The target was a transglycosylase SLT domain-containing protein, with the sequence: MSLDLAQLRDLVVVPTLSNLGMYSLAAEQLVMGTIAQESRGTYLKQLGKGPALGLIQMEPATHADIWRNFVRYTKRLTVDLRALLSAEADDVFEVCGVPDDTELITNLKYAVAMCRVHYWRKPQTLPEANNIKALGEYWKDHYNTFKGAGTVDEFINHFPYELYGIDKEQYV

The starting binder was a nanobody (VHH), numbered sequentially along its chain: QLQLVESGGGLVQAGGSMRLSCAASRNLDDYWTGWHRQAPGKQRELVANIAGFGTGYADSVKGRFTISRDNTKNTVYLQMNSLKVEDTAVYYCAALDMFSDEEYWGQGTQVTVSS

In silico complex, binder last:
Amino acid sequence: MSLDLAQLRDLVVVPTLSNLGMYSLAAEQLVMGTIAQESRGTYLKQLGKGPALGLIQMEPATHADIWRNFVRYTKRLTVDLRALLSAEADDVFEVCGVPDDTELITNLKYAVAMCRVHYWRKPQTLPEANNIKALGEYWKDHYNTFKGAGTVDEFINHFPYELYGIDKEQYV
Amino acid sequence: QLQLVESGGGLVQAGGSMRLSCAASRNLDDYWTGWHRQAPGKQRELVANIAGFGTGYADSVKGRFTISRDNTKNTVYLQMNSLKVEDTAVYYCAALDMFSDEEYWGQGTQVTVSS
């Protein structure tokens, strides 16, 4: 049984980005495309083989870097992200300065928030909404990076076009 | 309310190095802070930015310039190495409030690279 991507968008992604003050259609599409590419919106249990965690496939080192080198210096964002944490993950944050990284697996709103924050800390303007190729290039440059195995063509192929009424054939 | 003062510009020969400083009147948490430059007859362009200790660079300066931050001094630095004549410009420090979109700019400091 996999997550319904329309429900994931409407119940988790849109409300989370809106509550952070980081919503745009481009941001929504980037996050939805990232989830589709990284885990196809289905894979939580296979994450134990490699270091990457949750629907967003964030590595523990990346998770820690975001907190230590970005969130720590953004007072409003620290408050907003901590409000999403389970008590257990927040307790780890209080001791170590980084929430327990298993939170990325079990807390869908937190995972979406961290995905968006990973992009947010980059100064480059998001591409226009509905330009799936540009969104894929942005994902490759800033999330997957040159060291990751994923490709822009894979992102374009996995993007959930049906949620947006976009013709996939324009990109094939 | 946020005041930014650049220093460290001047004349340097190609291949040389220079360090720019941007002193802020208060703490820079919650801001994207960075350096922009404007060459004669050109539009202002982003050179490098920093938020927390996460950094980004324009392609034209990658590997040559380094942005850094000292939070105890509310100061952002741009270390410029291997300078080229095309790096000649007025360099501006800027801070963008992450949530209100308010922009704050310094007055600029001239960097001139001679061949």
């Amino acid at each position: 049984m996999s997550l319904d991507l329309a429900q994931l968008r409407d119940l988790v992604v849109v409300p989370t980005l809106s509550n952070l003050g980081m919503y745009s259609l481009a941001a929504e599409q980037l996050v939805m495309g990232t989830i589709a590419q990284e885990s196809r919106g289905t894979y939580l249990k296979q994450l134990g083989k490699g270091p990457a965690l949750g629907l967003i496939q964030m590595e523990p080192a990346t998770h820690a870097d975001i907190w230590r080198n970005f969130v720590r210096y953004t007072k409003r964002l620290t408050v907003d992200l901590r409000a999403l944490l389970s008590a257990e993950a927040d307790d780890v944050f209080e001791v170590c300065g980084v929430p327990d990284d298993t939170e990325l697996i079990t807390n869908l709103k937190y995972a979406v928030a961290m995905c968006r924050v990973h992009y947010w800390r980059k100064p480059q303007t998001l591409p226009e909404a509905n330009n799936i190729k540009a969104l894929g290039e942005y994902w490759k440059d800033h999330y997957n990076t040159f060291k990751g195995a994923g490709t822009v063509d894979e992102f374009i192929n996995h993007f959930p076009y049906e949620l947006y009424g976009i013709d996939k054939e324009q990109y094939v | 309310q946020l005041q930014l003062v650049e220093s460290g510009g001047g004349l340097v020969q190609a291949g040389g190095s220079m360090r720019l400083s941007c002193a802020a009147s208060r703490n820079l948490d919650d801001y994207w802070t960075g350096w922009h430059r404007q060459a004669p007859g050109k539009q202002r362009e982003l050179v490098a930015n920093i938020a927390g200790f996460g950094t980004g660079y324009a392609d034209s300066v990658k590997g040559r310039f380094t942005i850094s931050r000292d939070n105890t001094k509310n100061t952002v630095y741009l270390q410029m190495n291997s300078l080229k004549v095309e790096d000649t410009a007025v360099y501006y420090c800027a801070a963008l409030d992450m949530f209100s979109d308010e922009e704050y700019w310094g007055q600029g400091t001239q960097v001139t690279v001679s061949s």

All structures and effects on binding described here were computed rather than measured, and may be mistaken.

## Design 1: D30K, G52E and F53L

The first design combined D30K in CDR1 with G52E and F53L in CDR2, and it ranked lower than the start. In the starting nanobody, D30 lay against target T74 and hydrogen-bonded to the backbones of Y73 and K75. Binder F53 rested on target Y73 and shared a backbone hydrogen bond with N69, while binder G52 only grazed those two residues. The variant could not be placed reliably on the target, so the effects of reversing a charge, replacing a glycine and removing a ring could not be separated.

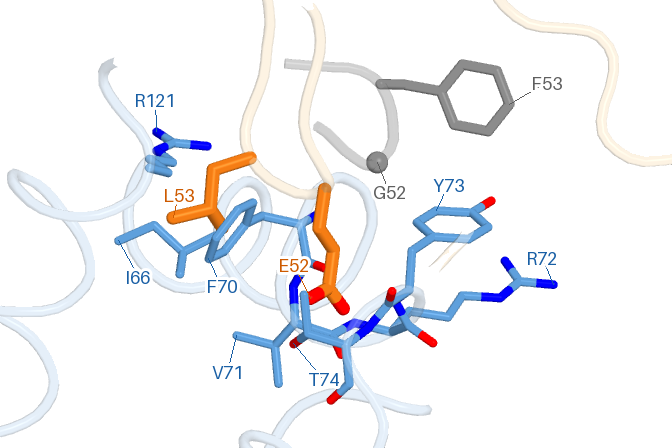
F53L and G52E, laid onto the earlier pose near target F70, Y73 and T74, with old side chains gray, new ones orange and target residues blue. In every panel, a dashed line is a polar contact in that particular model; the text counts only contacts that most of the models share.

## Design 2: D30N

With D30N alone, the nanobody was predicted to bind more weakly than the start. Asparagine has nearly the shape of aspartate but no charge. Because binder D30 sat near target K75 and R76, a lost electrostatic attraction was a plausible cause, although no dependable model of the new complex was available to support it.

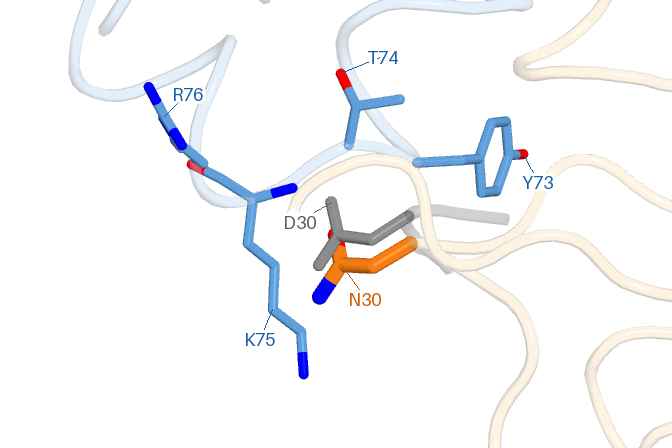
D30N, laid onto the earlier pose beside target Y73, T74, K75 and R76.

## Design 3: W32D, A51F and G52N

Together, W32D, A51F and G52N ranked lower than the start. Binder W32 had lain against target W120, and binder A51 against target F70. Aspartate would offer little surface to an aromatic partner, while the two larger CDR2 side chains might have crowded the interface. The binding geometry was uncertain, and any of the three could have been responsible.

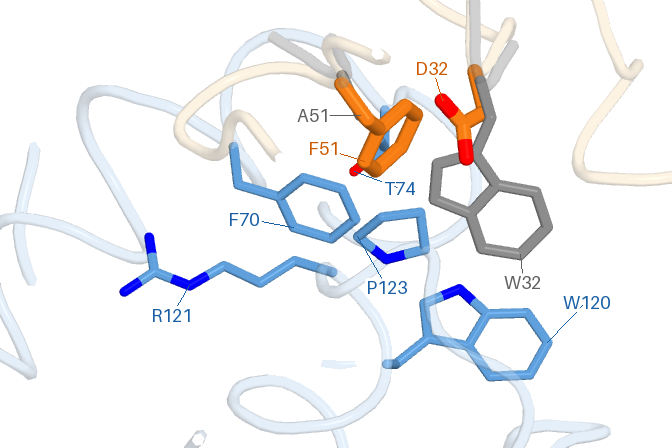
W32D and A51F, superimposed on the earlier pose near target F70, W120 and P123.

## Design 4: F53G

The single mutation F53G was expected to give a weaker binder than the start. Glycine could in principle keep the backbone hydrogen bond to target N69, but it has no ring to set against Y73, and it makes a loop more flexible. Either effect might have explained why the model found no convincing bound position.

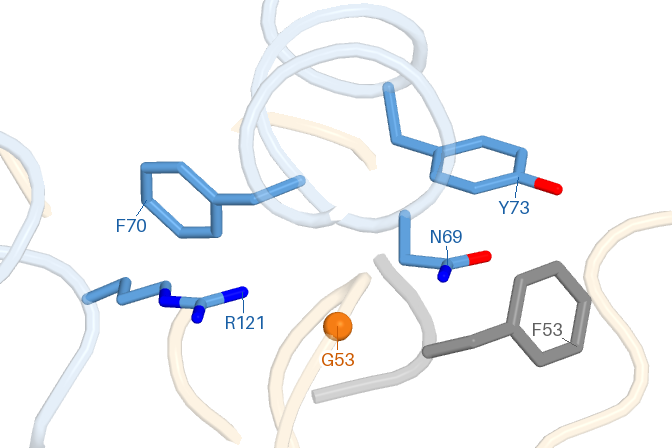
F53G, with target N69, F70, Y73 and R121.

## Design 5: N49K and F53G

Pairing N49K with F53G also ranked below the start. Besides removing the ring that met target Y73, this design put a long, charged side chain where binder N49 had touched target P123. Its contacts were unresolved, and since F53G had been unfavorable by itself, the result said little about the lysine.

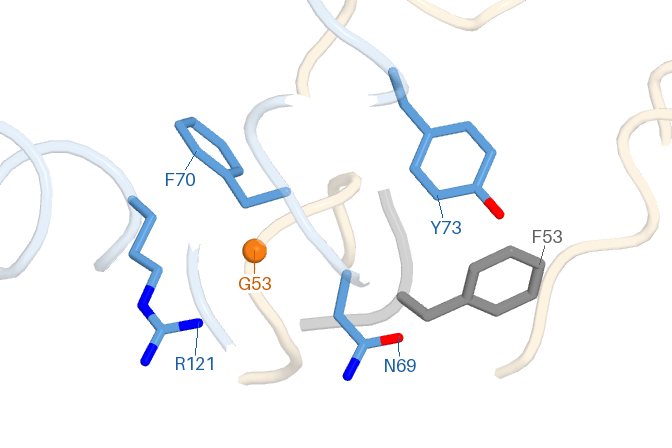
F53G, laid onto the earlier pose among target N69, F70, Y73 and R121.

## Design 6: D30S and F53G

A design carrying D30S and F53G was predicted to bind more weakly than the start. Both original residues had engaged the stretch around target Y73, one from CDR1 and the other from CDR2. No reliable complex emerged, but shortening both side chains probably left less to hold that stretch.

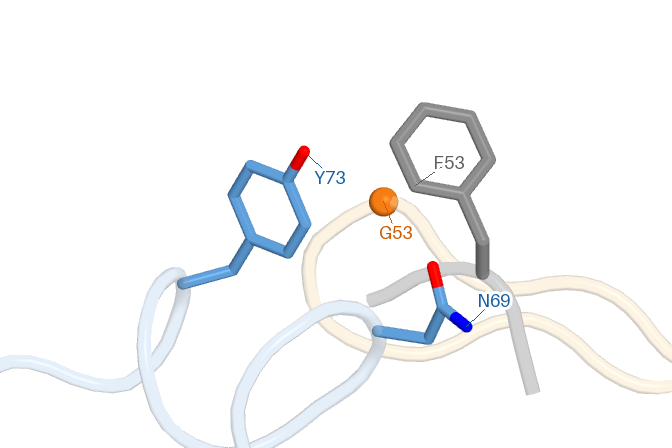
F53G beside target N69 and Y73.

## Design 7: W32Y and A51W

The combination of W32Y and A51W ranked lower than the start. Tyrosine offered target W120 a smaller ring than before, and tryptophan added considerable bulk where a methyl group had met target F70. Crowding at binder position 51 was a reasonable suspicion, though the uncertain model could not distinguish it from a loss at position 32.

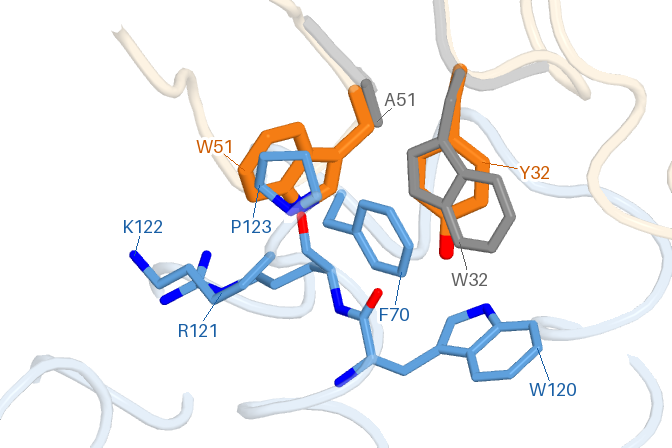
W32Y and A51W, overlaid on the earlier pose near target F70, W120 and P123.

## Design 8: D29Y and N49S

With D29Y and N49S, the nanobody was expected to be a weaker binder than the start, which remained the best design so far. Binder D29 had leaned on target Y73, and binder N49 on target P123. The first mutation exchanged a charge for a bulky ring and the second shortened a polar side chain. Without a trustworthy placement, the contacts did not reveal which mattered.

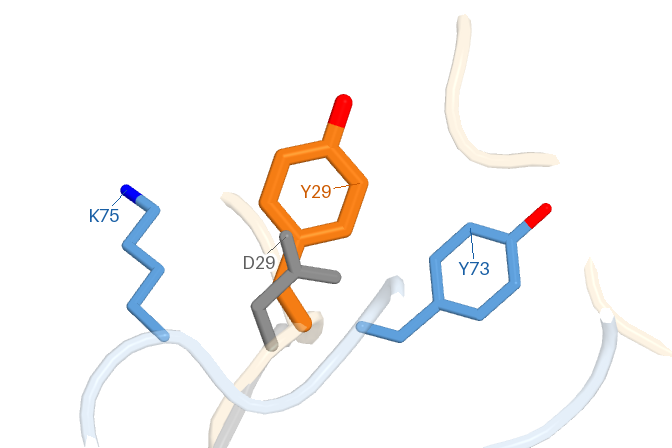
D29Y, laid onto the earlier pose beside target Y73 and K75.

## Design 9: D30E and F99W

Introducing D30E in CDR1 and F99W in CDR3 gave a design that ranked far higher than the start. Binder F99 had rested on target R76, whereas the larger W99 also reached M22, L77 and W120. Binder E30 kept the contact with target T74 and the hydrogen bond to the K75 backbone, but lost the backbone bond to Y73.

The unchanged binder W32 also gained hydrogen bonds to the backbones of target W120 and R121, along with a contact to P123. The broader ring at position 99 may have covered a largely nonpolar patch and helped CDR1 settle, although neither mutation was tested alone. Both were carried forward.

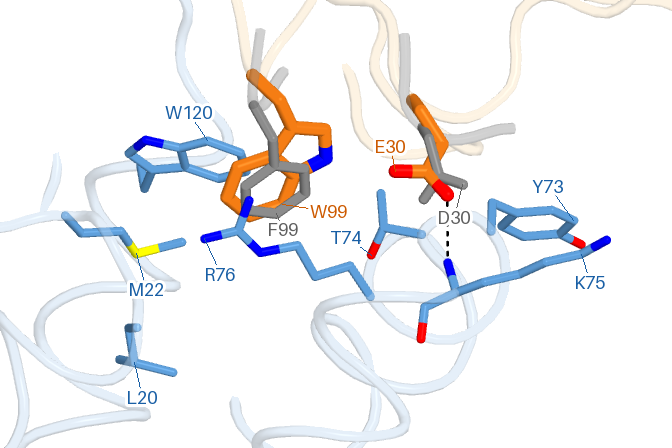
D30E and F99W, with target M22, T74, K75, R76 and W120.

## Design 10: G52F

Adding G52F to the best design so far was predicted to make it bind much more weakly. Binder G52 had only brushed target N69, F70 and Y73, yet with phenylalanine there the nanobody could no longer be positioned with confidence. The glycine probably allowed a close approach or a particular backbone turn, neither of which requires extensive contact.

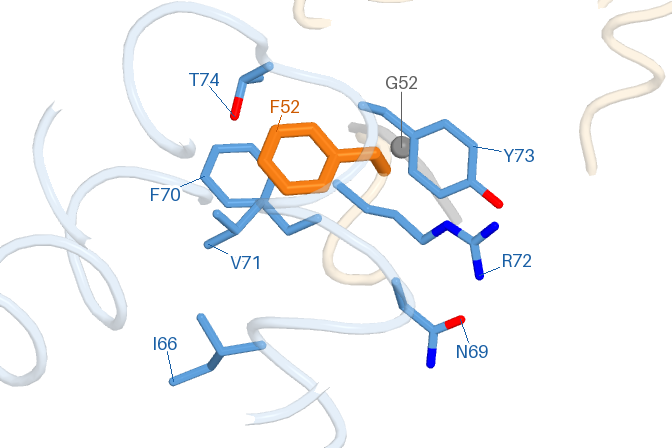
G52F, superimposed on the earlier pose among target I66, N69, F70 and Y73.

## Design 11: G54Q

The CDR2 mutation G54Q ranked higher than the best design so far. Binder G54 had shared a backbone hydrogen bond with target N69. Glutamine preserved it, and also lay against target R121 and hydrogen-bonded to it. Unlike position 52, this glycine site appeared to have room for a side chain and a partner within reach. Q54 was carried forward with E30 and W99.

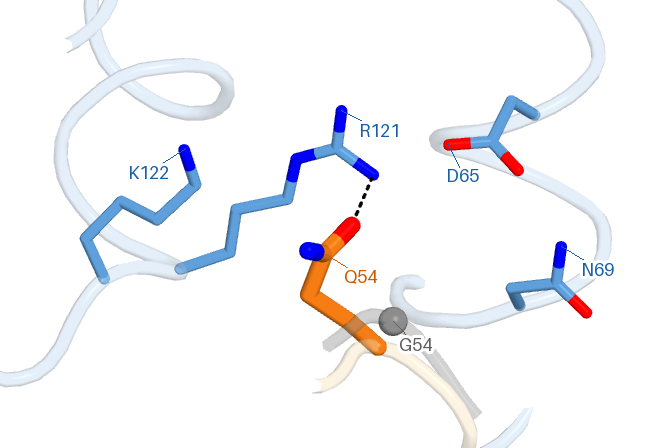
G54Q, with target D65, N69, R121 and K122.

## Design 12: E30Q, N49H and A51V

The design with E30Q, N49H and A51V was expected to be a much weaker binder than the best design so far. It neutralized the acid near target K75, placed a ring by target P123 and introduced a branched side chain at target F70. Lost attraction and crowding were both plausible, but the modelled complex was too uncertain to decide between them.

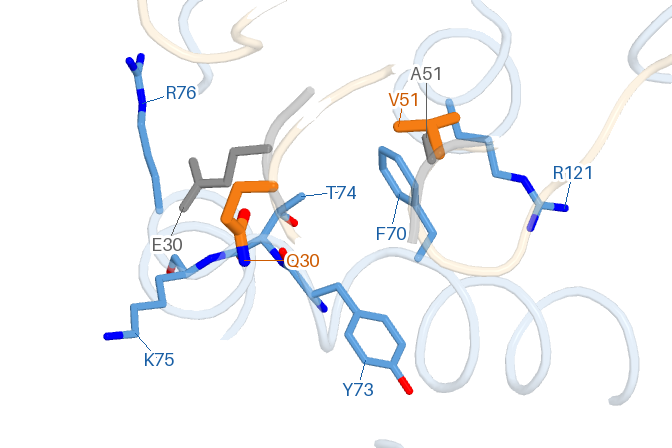
E30Q and A51V, laid onto the earlier pose near target F70, T74 and K75.

## Design 13: E30D, Q54F and D97Y

With E30D, Q54F and D97Y, the nanobody was predicted to bind more tightly than the best design so far. Binder F54 gave up the hydrogen bond to target R121, but kept the backbone bond to N69 and lay against both R121 and K122. Arginine and lysine have long hydrocarbon stems that can support an aromatic ring. Binder W32 also gained contact with target K122.

The restored binder D30 only skimmed target residues 73 to 76, and binder position 97 made no lasting contact before or after. The added packing around target K122 was thus the most visible explanation, though no mutation was isolated. All three were carried forward.

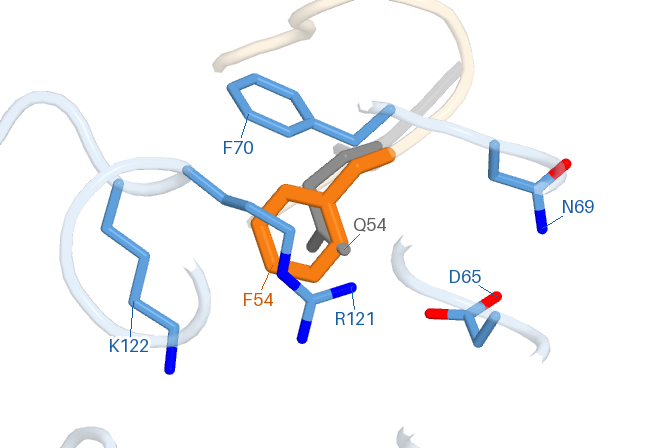
Q54F, with target D65, N69, F70, R121 and K122.

## Design 14: N49S

On its own, N49S ranked about level with the best design so far and was not retained. Serine touched target P123 as asparagine had, suggesting that either small polar residue would serve. This hinted that D29Y had been the costlier mutation in design 8, although the surrounding sequence differed.

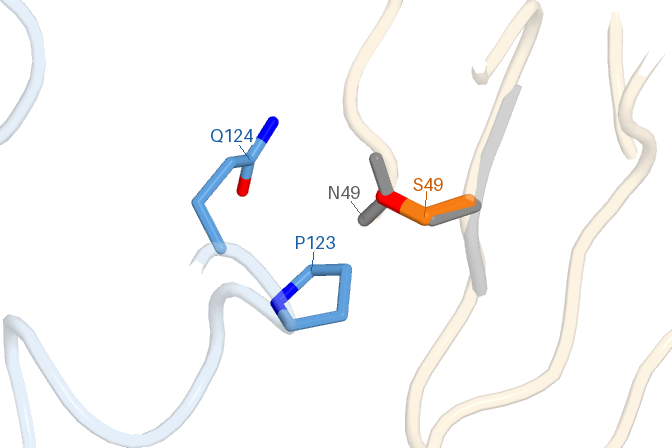
N49S beside target P123 and Q124.

## Design 15: D30Y and W99N

Combining D30Y with W99N ranked far lower than the best design so far. Binder W99 had spanned target M22, R76 and W120, a surface that a small polar asparagine would struggle to cover. Binder D30 had made only glancing contact, but its charge might still have mattered. No credible bound arrangement was found to clarify their shares.

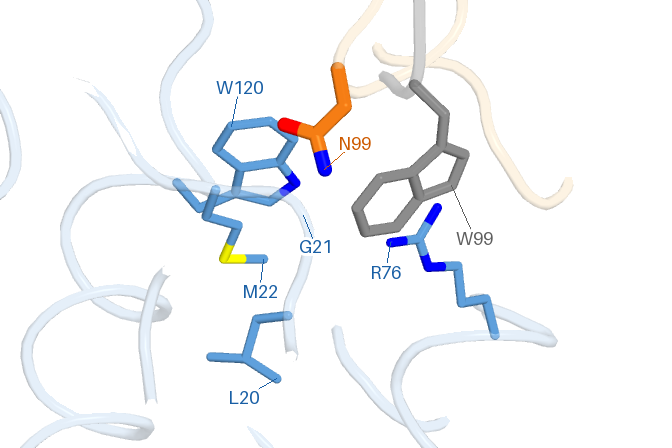
W99N, overlaid on the earlier pose near target M22, R76 and W120.

## Design 16: D29N, G52K and F54L

The mutations D29N, G52K and F54L were together predicted to give much weaker binding than the best design so far. They removed a charge beside target Y73, put a long side chain near target N69 and took away the ring that met target R121 and K122. The new contacts could not be established. Design 10 made the loss of glycine a likely contributor without clearing the other two mutations.

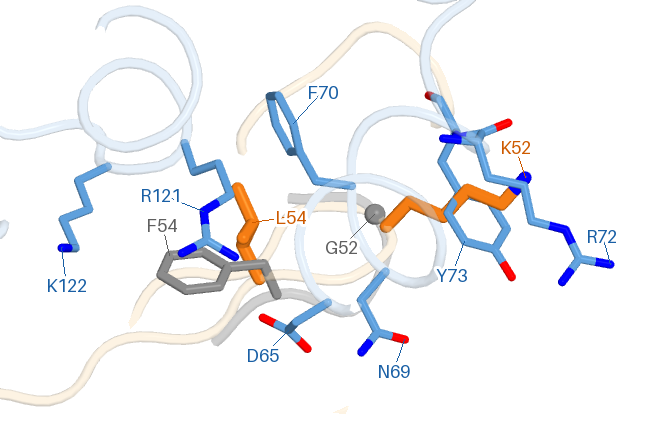
F54L and G52K, laid onto the earlier pose near target N69, Y73, R121 and K122.

## Design 17: W99E

W99E alone was expected to yield a far weaker binder than the best design so far. Glutamate could in principle have paired with target R76, but the model gave no well-defined complex. Tryptophan's contacts with target M22, R76 and W120 suggested that this site favored a broad, mostly nonpolar surface over a complementary charge.

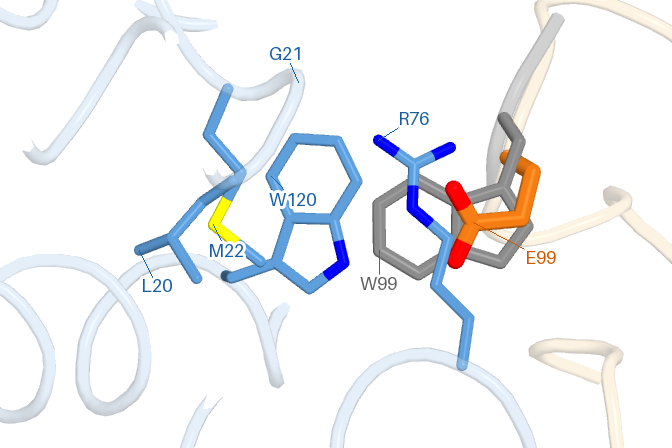
W99E, superimposed on the earlier pose near target L20, M22, R76 and W120.

## Design 18: N49F and G52T

A design with N49F and G52T ranked far below the best design so far. Phenylalanine was much larger than either residue accommodated beside target P123, and threonine put a branched side chain close to target N69 and Y73. Either could have obstructed CDR2, although the nanobody's placement was too doubtful to show this.

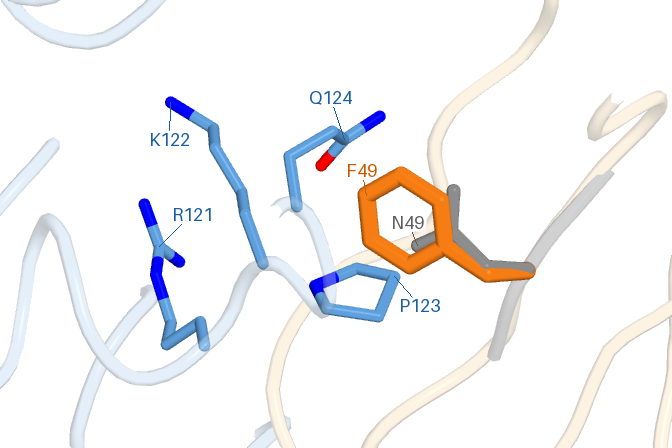
N49F, laid onto the earlier pose beside target R121, K122, P123 and Q124.

## What the predictions favored

Design 13 was the best overall and ranked far higher than the start, from which it differed by G54F, D97Y and F99W. Its sequence was: QLQLVESGGGLVQAGGSMRLSCAASRNLDDYWTGWHRQAPGKQRELVANIAGFFTGYADSVKGRFTISRDNTKNTVYLQMNSLKVEDTAVYYCAALYMWSDEEYWGQGTQVTVSS

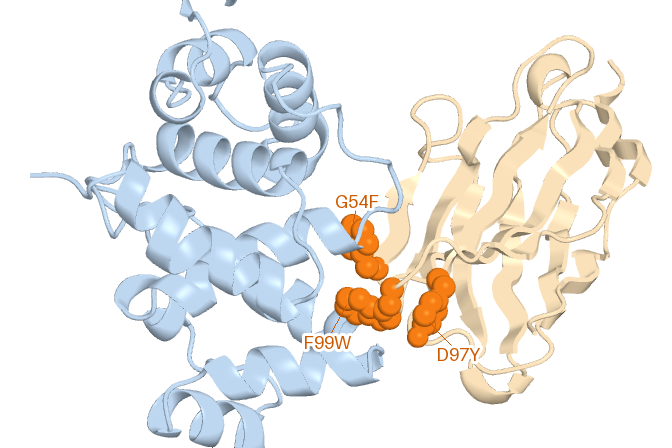
The whole final complex, with the target pale blue, the binder pale orange and the side chains that differ from the start as orange spheres.

In this confidently modelled interface, the predictions favored large aromatic and nonpolar side chains across all three binder loops. W99 covered target M22, R76 and W120, while binder M98 met target F70, T74 and W120. Binder W32 lay against target W120, K122 and P123 and hydrogen-bonded to the backbones of W120 and R121. Binder F53 and F54 both bonded to the backbone of target N69, with the first resting on N69 and Y73 and the second on R121 and K122. Single mutations supported keeping the rings at positions 53 and 99, whereas W32 was changed only in combinations and M98 was never varied.

Between these anchors, the predictions favored small binder residues: glycine at 52, asparagine or serine at 49 and, less certainly, alanine at 51. The higher-ranked designs also kept aspartate at 29 and an acidic residue at 30. The changes to avoid were adding bulk at 51 or 52, removing the negative charge at 30, and replacing an aromatic anchor with a small or charged residue.